Q: What surface of the target does this binder cover?

A: The target is a putative nucleotidyltransferase from Cyanophyceae. The binder, a nanobody, covers a patch of strands, helices and loops where hydrophobic side chains lie among charged ones. All structures and outcomes here are computed rather than measured, with each mutation's effect inferred from a prediction of the interface.

Q: Here is the target sequence: MKTELSLADLQQRALTIGDRLPYLKFLVLFGSRARGDAYERSDWDFAILCDEEARQKAIEDQPYGFLAVHNAIKDCFEIGGECMDVVDVTRCSTLIAHYIAKEGVVLYESEIGVFRDFQQKVMMTQQAIAELSASLRQQVEAFLQEQGV

And here is the starting nanobody, numbered sequentially rather than by an antibody scheme: QVQLVESGGGLVQAGDSLRLSCAASGRSVSRKTYGWFRQALGKEREFVAVISGFDGGTYYTDSVKGRFTISRDNAKNTVYLQMNSLKPEDTAVYYCARAISSFSEDYDDPYEYVYWGQGTQVTVSS

Computed backbone of the complex, before any changes:
Amino acid sequence: MKTELSLADLQQRALTIGDRLPYLKFLVLFGSRARGDAYERSDWDFAILCDEEARQKAIEDQPYGFLAVHNAIKDCFEIGGECMDVVDVTRCSTLIAHYIAKEGVVLYESEIGVFRDFQQKVMMTQQAIAELSASLRQQVEAFLQEQGV
Amino acid sequence: QVQLVESGGGLVQAGDSLRLSCAASGRSVSRKTYGWFRQALGKEREFVAVISGFDGGTYYTDSVKGRFTISRDNAKNTVYLQMNSLKPEDTAVYYCARAISSFSEDYDDPYEYVYWGQGTQVTVSS
């Protein structure tokens, strides 16, 4: 990673990512770089939501189409692929989705409010968090902190 | 860029054991999710085993449970697949892969993997 990018820089670079990825509903930064407590070797943790029907149509005849989001993010921000993690929020645990909703900083939305709708859908109440094992929740939080998330 | 290099394949008899290695360059394997897939001639690539970078958990396709063990050695930055009690049906090219995200629960989908090795041939004769 050659240059430290501010959140404003990331948001500016992301303005046109929807032209490349028309099925992308949001792109969100989470983890330590979203919190502002990253160190130099911290991963870049991105969360995405896609219109899955539109995505499947767009990639059905392309052998590497499933990598299009990963590659677009890499190119857009000029981040080495080994330094980033890109999670589809429909394919992670409910606890991870909760933390993405809690910490996430929007870089791109296809429409205003798409990420807010996601947040409202997945944010866990204090009671629901308590019902998960404290050990499991602590493991997730420790892992996210250790990976710079 | 991540480079994955598999080794340890070969020709063996049914009932034998082999240990496959996947040497990873770059980031430590301890915080990344790695999987083993295999592709038999004329078939689609199929999931074999995964070791999660998130919680260290391991998962296996049903046909290899109890016979195969995935593990990692952080000091060597290497992921292993120990294959015991090999059967002719295990004949395939075996691929190591690194997941797009350590947070994904779809670990058995090859489309969730971004970096792939070149593969190592395992042939099990009857």
């Amino acid at each position: 990673m050659k240059t430290e990018l501010s959140l404003a820089d990331l948001q500016q670079r992301a303005l046109t990512i929807g032209d490349r990825l028309p099925y992308l509903k949001f792109l969100v930064l989470f983890g330590s770089r979203a919190r502002g407590d990253a160190y130099e070797r911290s991963d870049w943790d991105f969360a995405i939501l896609c219109d899955e029907e539109a995505r499947q149509k767009a990639i059905e005849d392309q052998p590497y189409g499933f990598l299009a989001v990963h590659n677009a993010i890499k190119d857009c921000f000029e981040i080495g692929g080994e330094c980033m993690d890109v999670v589809d929020v429909t394919r992670c645990s409910t606890l991870i989705a909760h933390y993405i909703a809690k910490e996430g900083v929007v870089l791109y939305e296809s429409e205003i409010g798409v990420f807010r709708d996601f947040q409202q859908k997945v944010m866990m109440t204090q009671q629901a968090i308590a019902e998960l094992s404290a050990s499991l929740r602590q493991q997730v939080e420790a892992f996210l902190q250790e990976q710079g998330v | 860029q991540v480079q994955l290099v598999e080794s340890g394949g070969g020709l063996v008899q049914a009932g034998d054991s082999l240990r496959l290695s996947c040497a990873a360059s770059g980031r430590s394997v301890s915080r990344k999710t790695y999987g083993w897939f295999r592709q038999a001639l004329g078939k689609e690539r199929e999931f074999v085993a995964v070791i999660s970078g998130f919680d260290g958990g391991t998962y296996y396709t049903d046909s290899v449970k109890g016979r195969f063990t995935i593990s990692r050695d952080n000091a060597k930055n290497t992921v292993y697949l120990q294959m015991n009690s090999l059967k002719p049906e295990d004949t395939a090219v075996y691929y190591c892969a690194r997941a797009i995200s350590s947070f994904s629960e779809d670990y058995d989908d090859p489309y969730e993997y971004v970096y792939w090795g070149q593969g190592t041939q395992v042939t099990v004769s009857s």

What happens to affinity when the binder's Phe103 is changed to Ser?

A: Predicted affinity falls sharply. This CDR3 phenylalanine nestles among the target's Phe30, Asp85, Val87, Ile96, Phe143 and Leu144. With serine, no reliable bound arrangement emerges, probably because a small polar group leaves that mostly hydrophobic pocket empty.

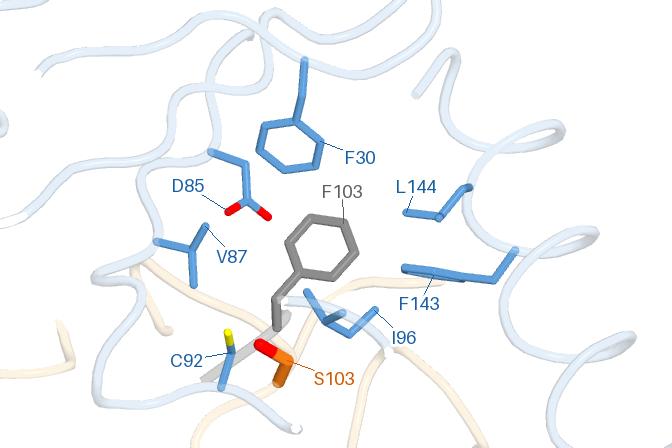
Phe103 to Ser, overlaid on the earlier pose, with the old side chain gray, the new one orange, and target residues including Phe30, Val87 and Ile96 blue. These views use one predicted model apiece and draw its polar contacts as dashes; the discussion ignores those that don't recur across predictions.

Q: Does the Asp106 to Tyr mutant outperform the running best?

A: It does, by a wide predicted margin, and becomes the running best. In CDR3, aspartate forms a salt bridge with target Arg91. Tyrosine gives that up but still lies against the arginine, while binder Arg31 gains contact with target Val149. An aromatic ring may suit arginine's flat, charged end.

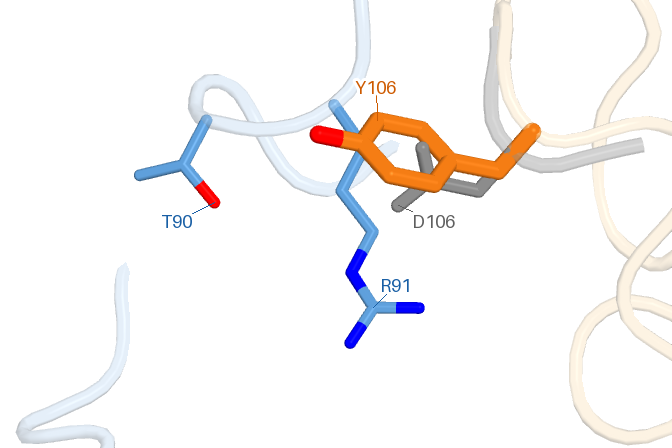
Asp106 to Tyr, beside target Thr90 and Arg91.

Q: Is the Gly53 to Leu mutant a stronger binder?

A: No, it is predicted to be weaker. This CDR2 glycine only grazes target Phe143. Leucine makes fuller contact, but binder Arg31 loses target Phe143 and Val149, and binder Ser101 loses its hydrogen bond to target Asp85. The added bulk seems to unsettle other contacts.

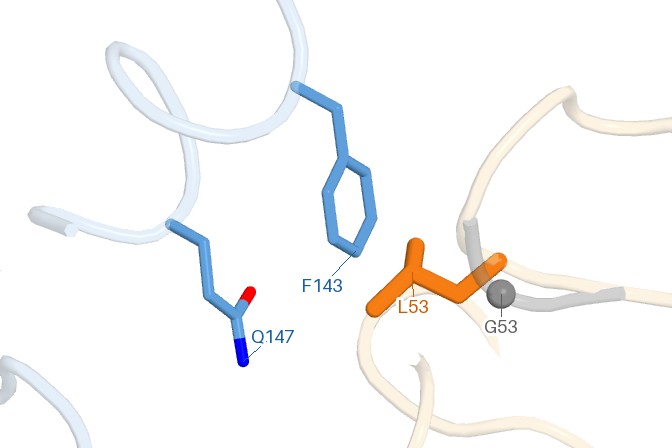
Gly53 to Leu, with target Phe143 and Gln147.

Q: Is the Asp55 to Gly mutant worse at binding than the running best?

A: Yes, it is modelled as worse. Either residue at this CDR2 position just brushes target Gln139. Elsewhere, binder Arg31 loses target Val149 and binder Ile100 loses target Val86, perhaps because glycine loosens the loop.

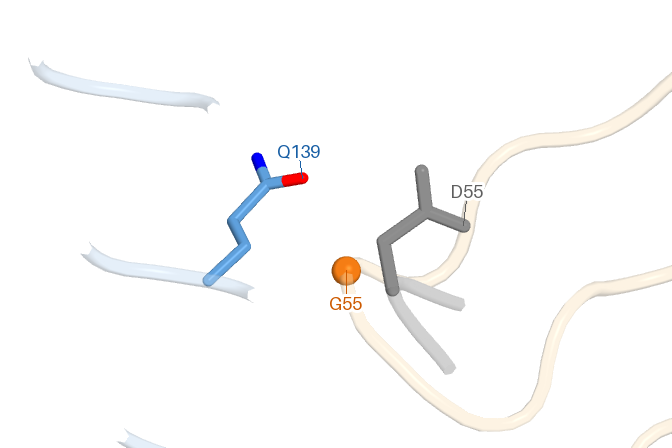
Asp55 to Gly, near target Gln139.

Q: Would Phe103 to Asp make a stronger or a weaker candidate?

A: Far weaker, the prediction suggests, with no dependable placement on the target. The mutation removes the ring from its pocket and would put a negative charge near target Asp45 and Asp85, which likely repel it.

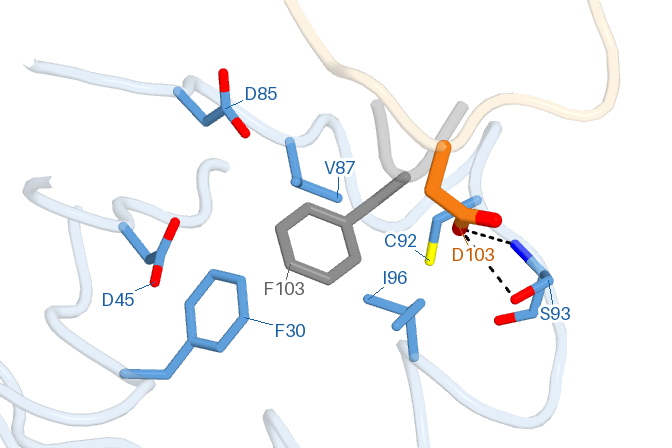
Phe103 to Asp, with target Phe30, Asp45, Asp85 and Ile96.

Q: How does affinity respond to Arg27 to His?

A: Computed affinity rises, and the mutation is kept. In CDR1, arginine forms a salt bridge with target Asp43, hydrogen-bonds to the backbone of target Arg41, and touches target Glu82 and Cys83. Histidine retains only the Glu82 contact, so the contacts do not explain the gain.

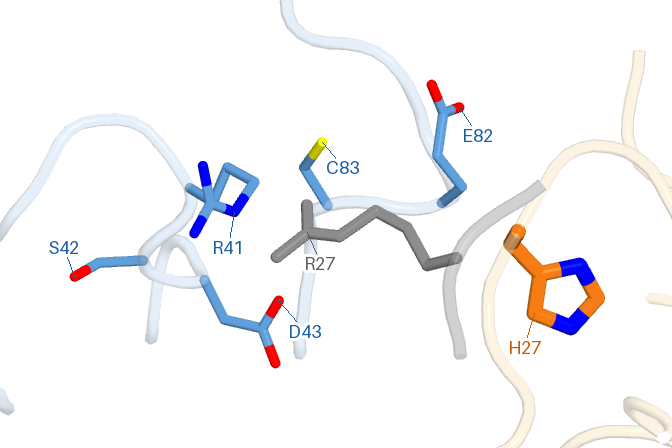
Arg27 to His, with target Arg41, Asp43, Glu82 and Cys83.

Q: Is it fair to say that Ser104 to Ala beats the running best?

A: No, it is predicted to fall far short. This CDR3 serine skims target Val87 and Arg91, and alanine skims Arg91 and Cys92. However, binder Asp109 loses its salt bridge to Arg91. The serine hydroxyl may help hold the loop's shape.

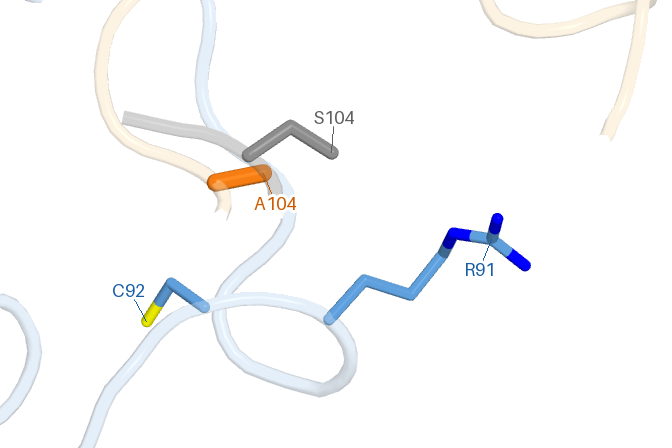
Ser104 to Ala, beside target Arg91 and Cys92.

Q: Does the Phe103 to Arg mutant bind more strongly?

A: No, its modelled binding is much weaker. Arginine still reaches target Phe30, Val87 and Ile96 and forms salt bridges with Asp45 and Asp85, but lets go of Phe143 and Leu144. Binder Arg31 also loses contact with target Phe143 and Glu146, as does binder Phe54 with target Val140. Matching charges apparently cannot replace the ring's fit.

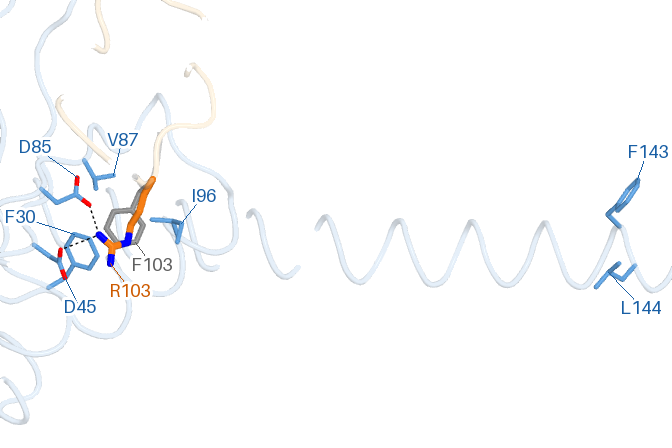
Phe103 to Arg, with target Asp45, Asp85, Phe143 and Leu144.

Q: Does Asp109 to Tyr bind worse than the running best?

A: Yes, it is expected to. The CDR3 aspartate pairs with target Arg91, whereas tyrosine finds no stable partner. Binder Arg98 gains a hydrogen bond to the backbone of target Glu82, but binder Arg31 and Ser102 lose target Phe143, and Arg31 also loses target Glu146. The charge pair seems useful here.

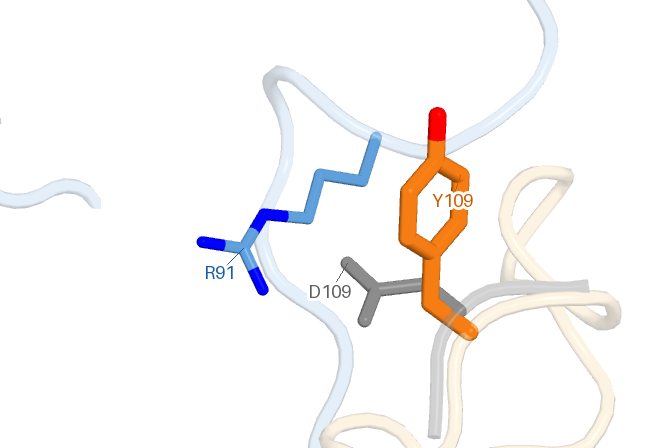
Asp109 to Tyr, near target Arg91.

Q: Is Gly56 to Ile a stronger or a weaker prospect?

A: Much weaker, by prediction. Glycine in CDR2 lightly touches target Val149, and isoleucine makes no consistent contact. That hardly explains so large a drop, though the loop may need a backbone shape that glycine adopts easily.

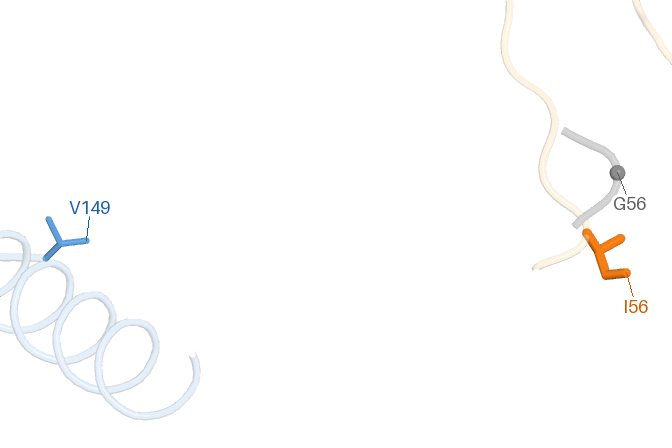
Gly56 to Ile, near target Val149.

Q: What does Ser101 to Glu do to affinity?

A: Predicted affinity drops steeply. This CDR3 serine hydrogen-bonds to target Asp85 and rests against target Val87, while the mutant yields no trustworthy complex. Glutamate is probably too long, and would bring one negative charge up to another.

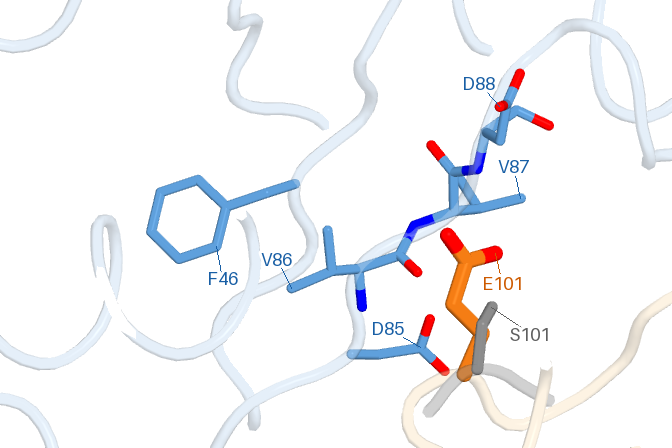
Ser101 to Glu, overlaid on the earlier pose, with target Asp85, Val86, Val87 and Asp88.

Q: Does Ser102 to Arg outperform the running best?

A: Yes, it is predicted to bind better and is carried forward. Both residues at this CDR3 position contact target Phe143 and make a backbone hydrogen bond to target Asp85. Binder Arg31 loses Phe143, and binder Arg98 loses a hydrogen bond to the backbone of target Gly81. Arginine may complement the acidic surroundings, although no new contact accounts for the gain.

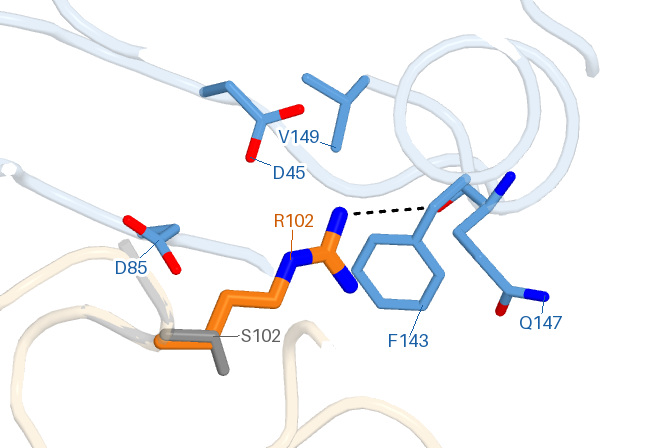
Ser102 to Arg, with target Asp45, Asp85 and Phe143.

Q: Is the Lys32 to Leu mutant a tighter binder?

A: No, computed binding weakens. The CDR1 lysine forms a salt bridge with target Asp43, whereas leucine merely grazes target Glu82. Binder Arg31 takes over the bridge and binder Arg98 regains target Gly81, but binder Ile100 loses target Leu67. The rearrangement seems not to make up for the missing charge.

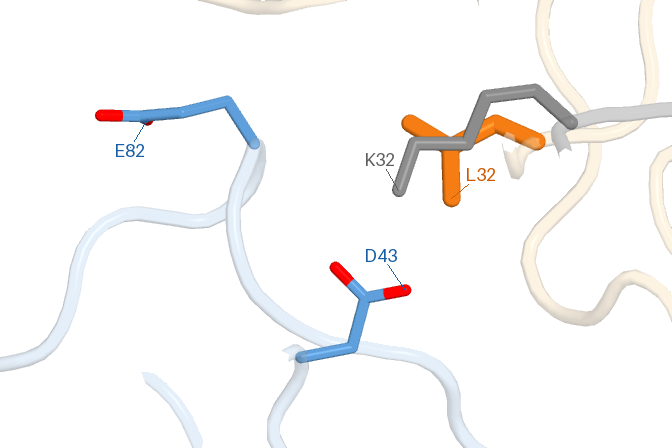
Lys32 to Leu, with target Asp43 and Glu82.

Q: Is Glu105 to Pro a poorer binder than the running best?

A: Yes, far poorer in the prediction, with no convincing bound position. This CDR3 glutamate makes a backbone-to-backbone hydrogen bond with target Arg91 and lies against target Cys92 and Ser93. Proline lacks an amide hydrogen and constrains the backbone, either of which could disrupt that pairing.

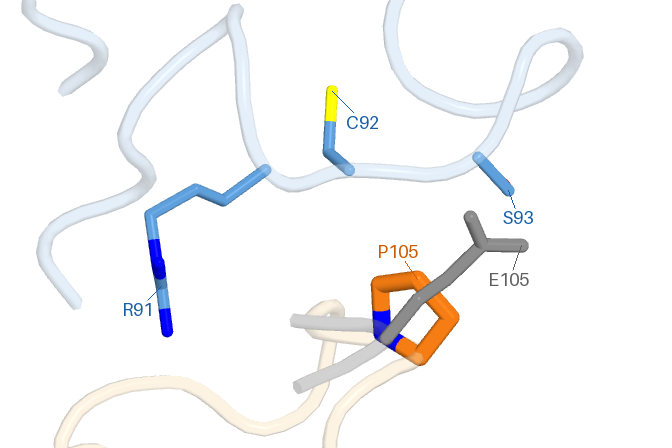
Glu105 to Pro, with target Arg91, Cys92 and Ser93.

Q: Would Gly53 to Asn strengthen or weaken the candidate?

A: It greatly weakens modelled binding. Asparagine replaces glycine's faint contact with target Phe143 by a hydrogen bond to target Gln147, while binder Ile100 loses target Leu67. Since leucine also does worse, this position probably needs glycine's small size or flexibility.

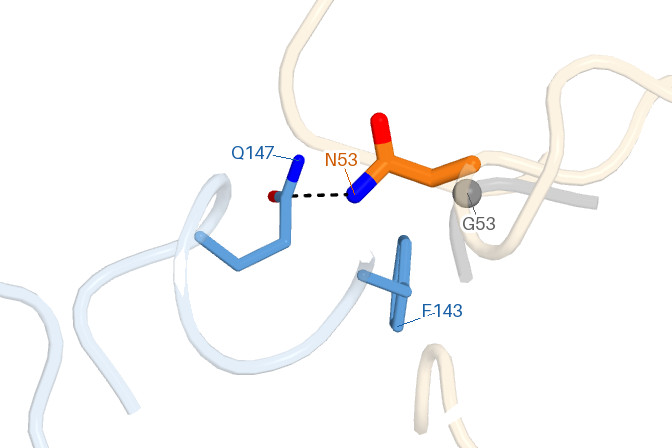
Gly53 to Asn, with target Phe143 and Gln147.

Q: What happens to affinity with Tyr111 to Asn?

A: Predicted affinity holds about steady, and the running best keeps tyrosine. Both side chains at this CDR3 position lean on target Phe66, suggesting that the contact does not require a ring.

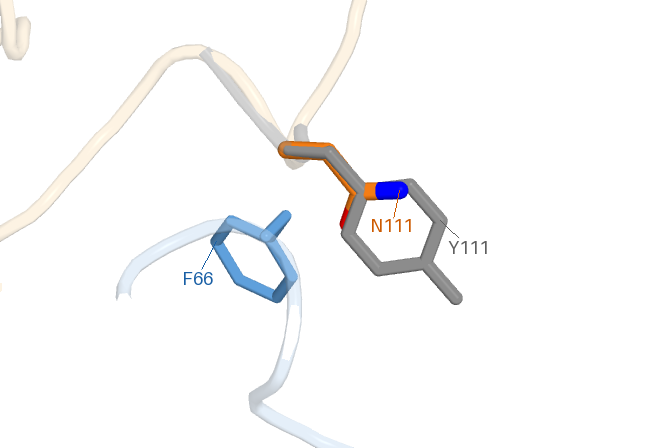
Tyr111 to Asn, beside target Phe66.

Q: Does the Phe103 to Glu mutant surpass the running best?

A: No, it is predicted to do far worse. Phenylalanine sits against target Phe30, Asp85, Val87, Ile96 and Leu144, while the mutant cannot be placed reliably. As with serine, aspartate and arginine, a polar side chain seems ill suited to this pocket.

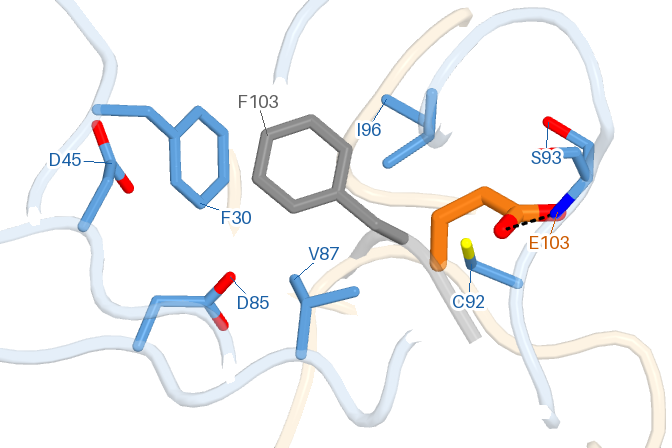
Phe103 to Glu, with target Phe30, Asp45, Asp85 and Val87.

Q: Which design is best overall?

A: The one combining Asp106 to Tyr, Arg27 to His and Ser102 to Arg. It is predicted to bind far better than the start, with a confidently modelled interface. Its sequence is: QVQLVESGGGLVQAGDSLRLSCAASGHSVSRKTYGWFRQALGKEREFVAVISGFDGGTYYTDSVKGRFTISRDNAKNTVYLQMNSLKPEDTAVYYCARAISRFSEYYDDPYEYVYWGQGTQVTVSS

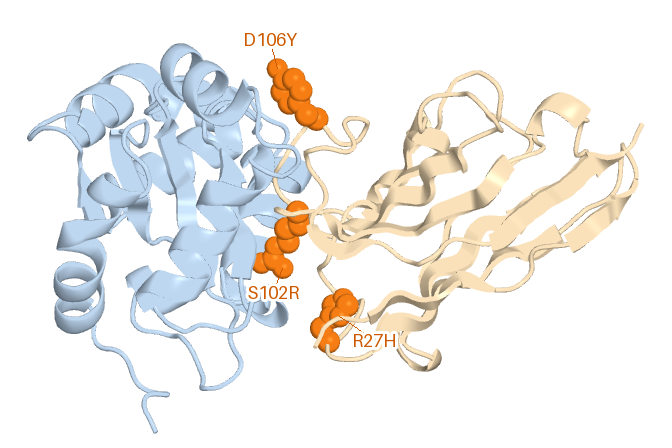
The final complex, with the target pale blue, the binder pale orange, and binder His27, Arg102 and Tyr106 as orange spheres.

Q: What does this target want from a binder?

A: The predictions favor an interface carried by CDR3. Binder Phe103 fills the pocket around target Phe30, Val87 and Ile96, small polar Ser101 bonds to target Asp85, and the backbone of binder Glu105 pairs with target Arg91. Around that arginine, they favor an aromatic residue at binder position 106 but an acid at 109. They also prefer the binder to have arginine at 102, histidine at 27 and lysine at 32, the last facing target Asp43, while position 111 tolerates asparagine.

In the binder, they argue against polar or charged residues at 103, glutamate at 101 and proline at 105. They also favor keeping Gly53, Asp55, Gly56 and Ser104, which scarcely touch the target but may shape the loops that do.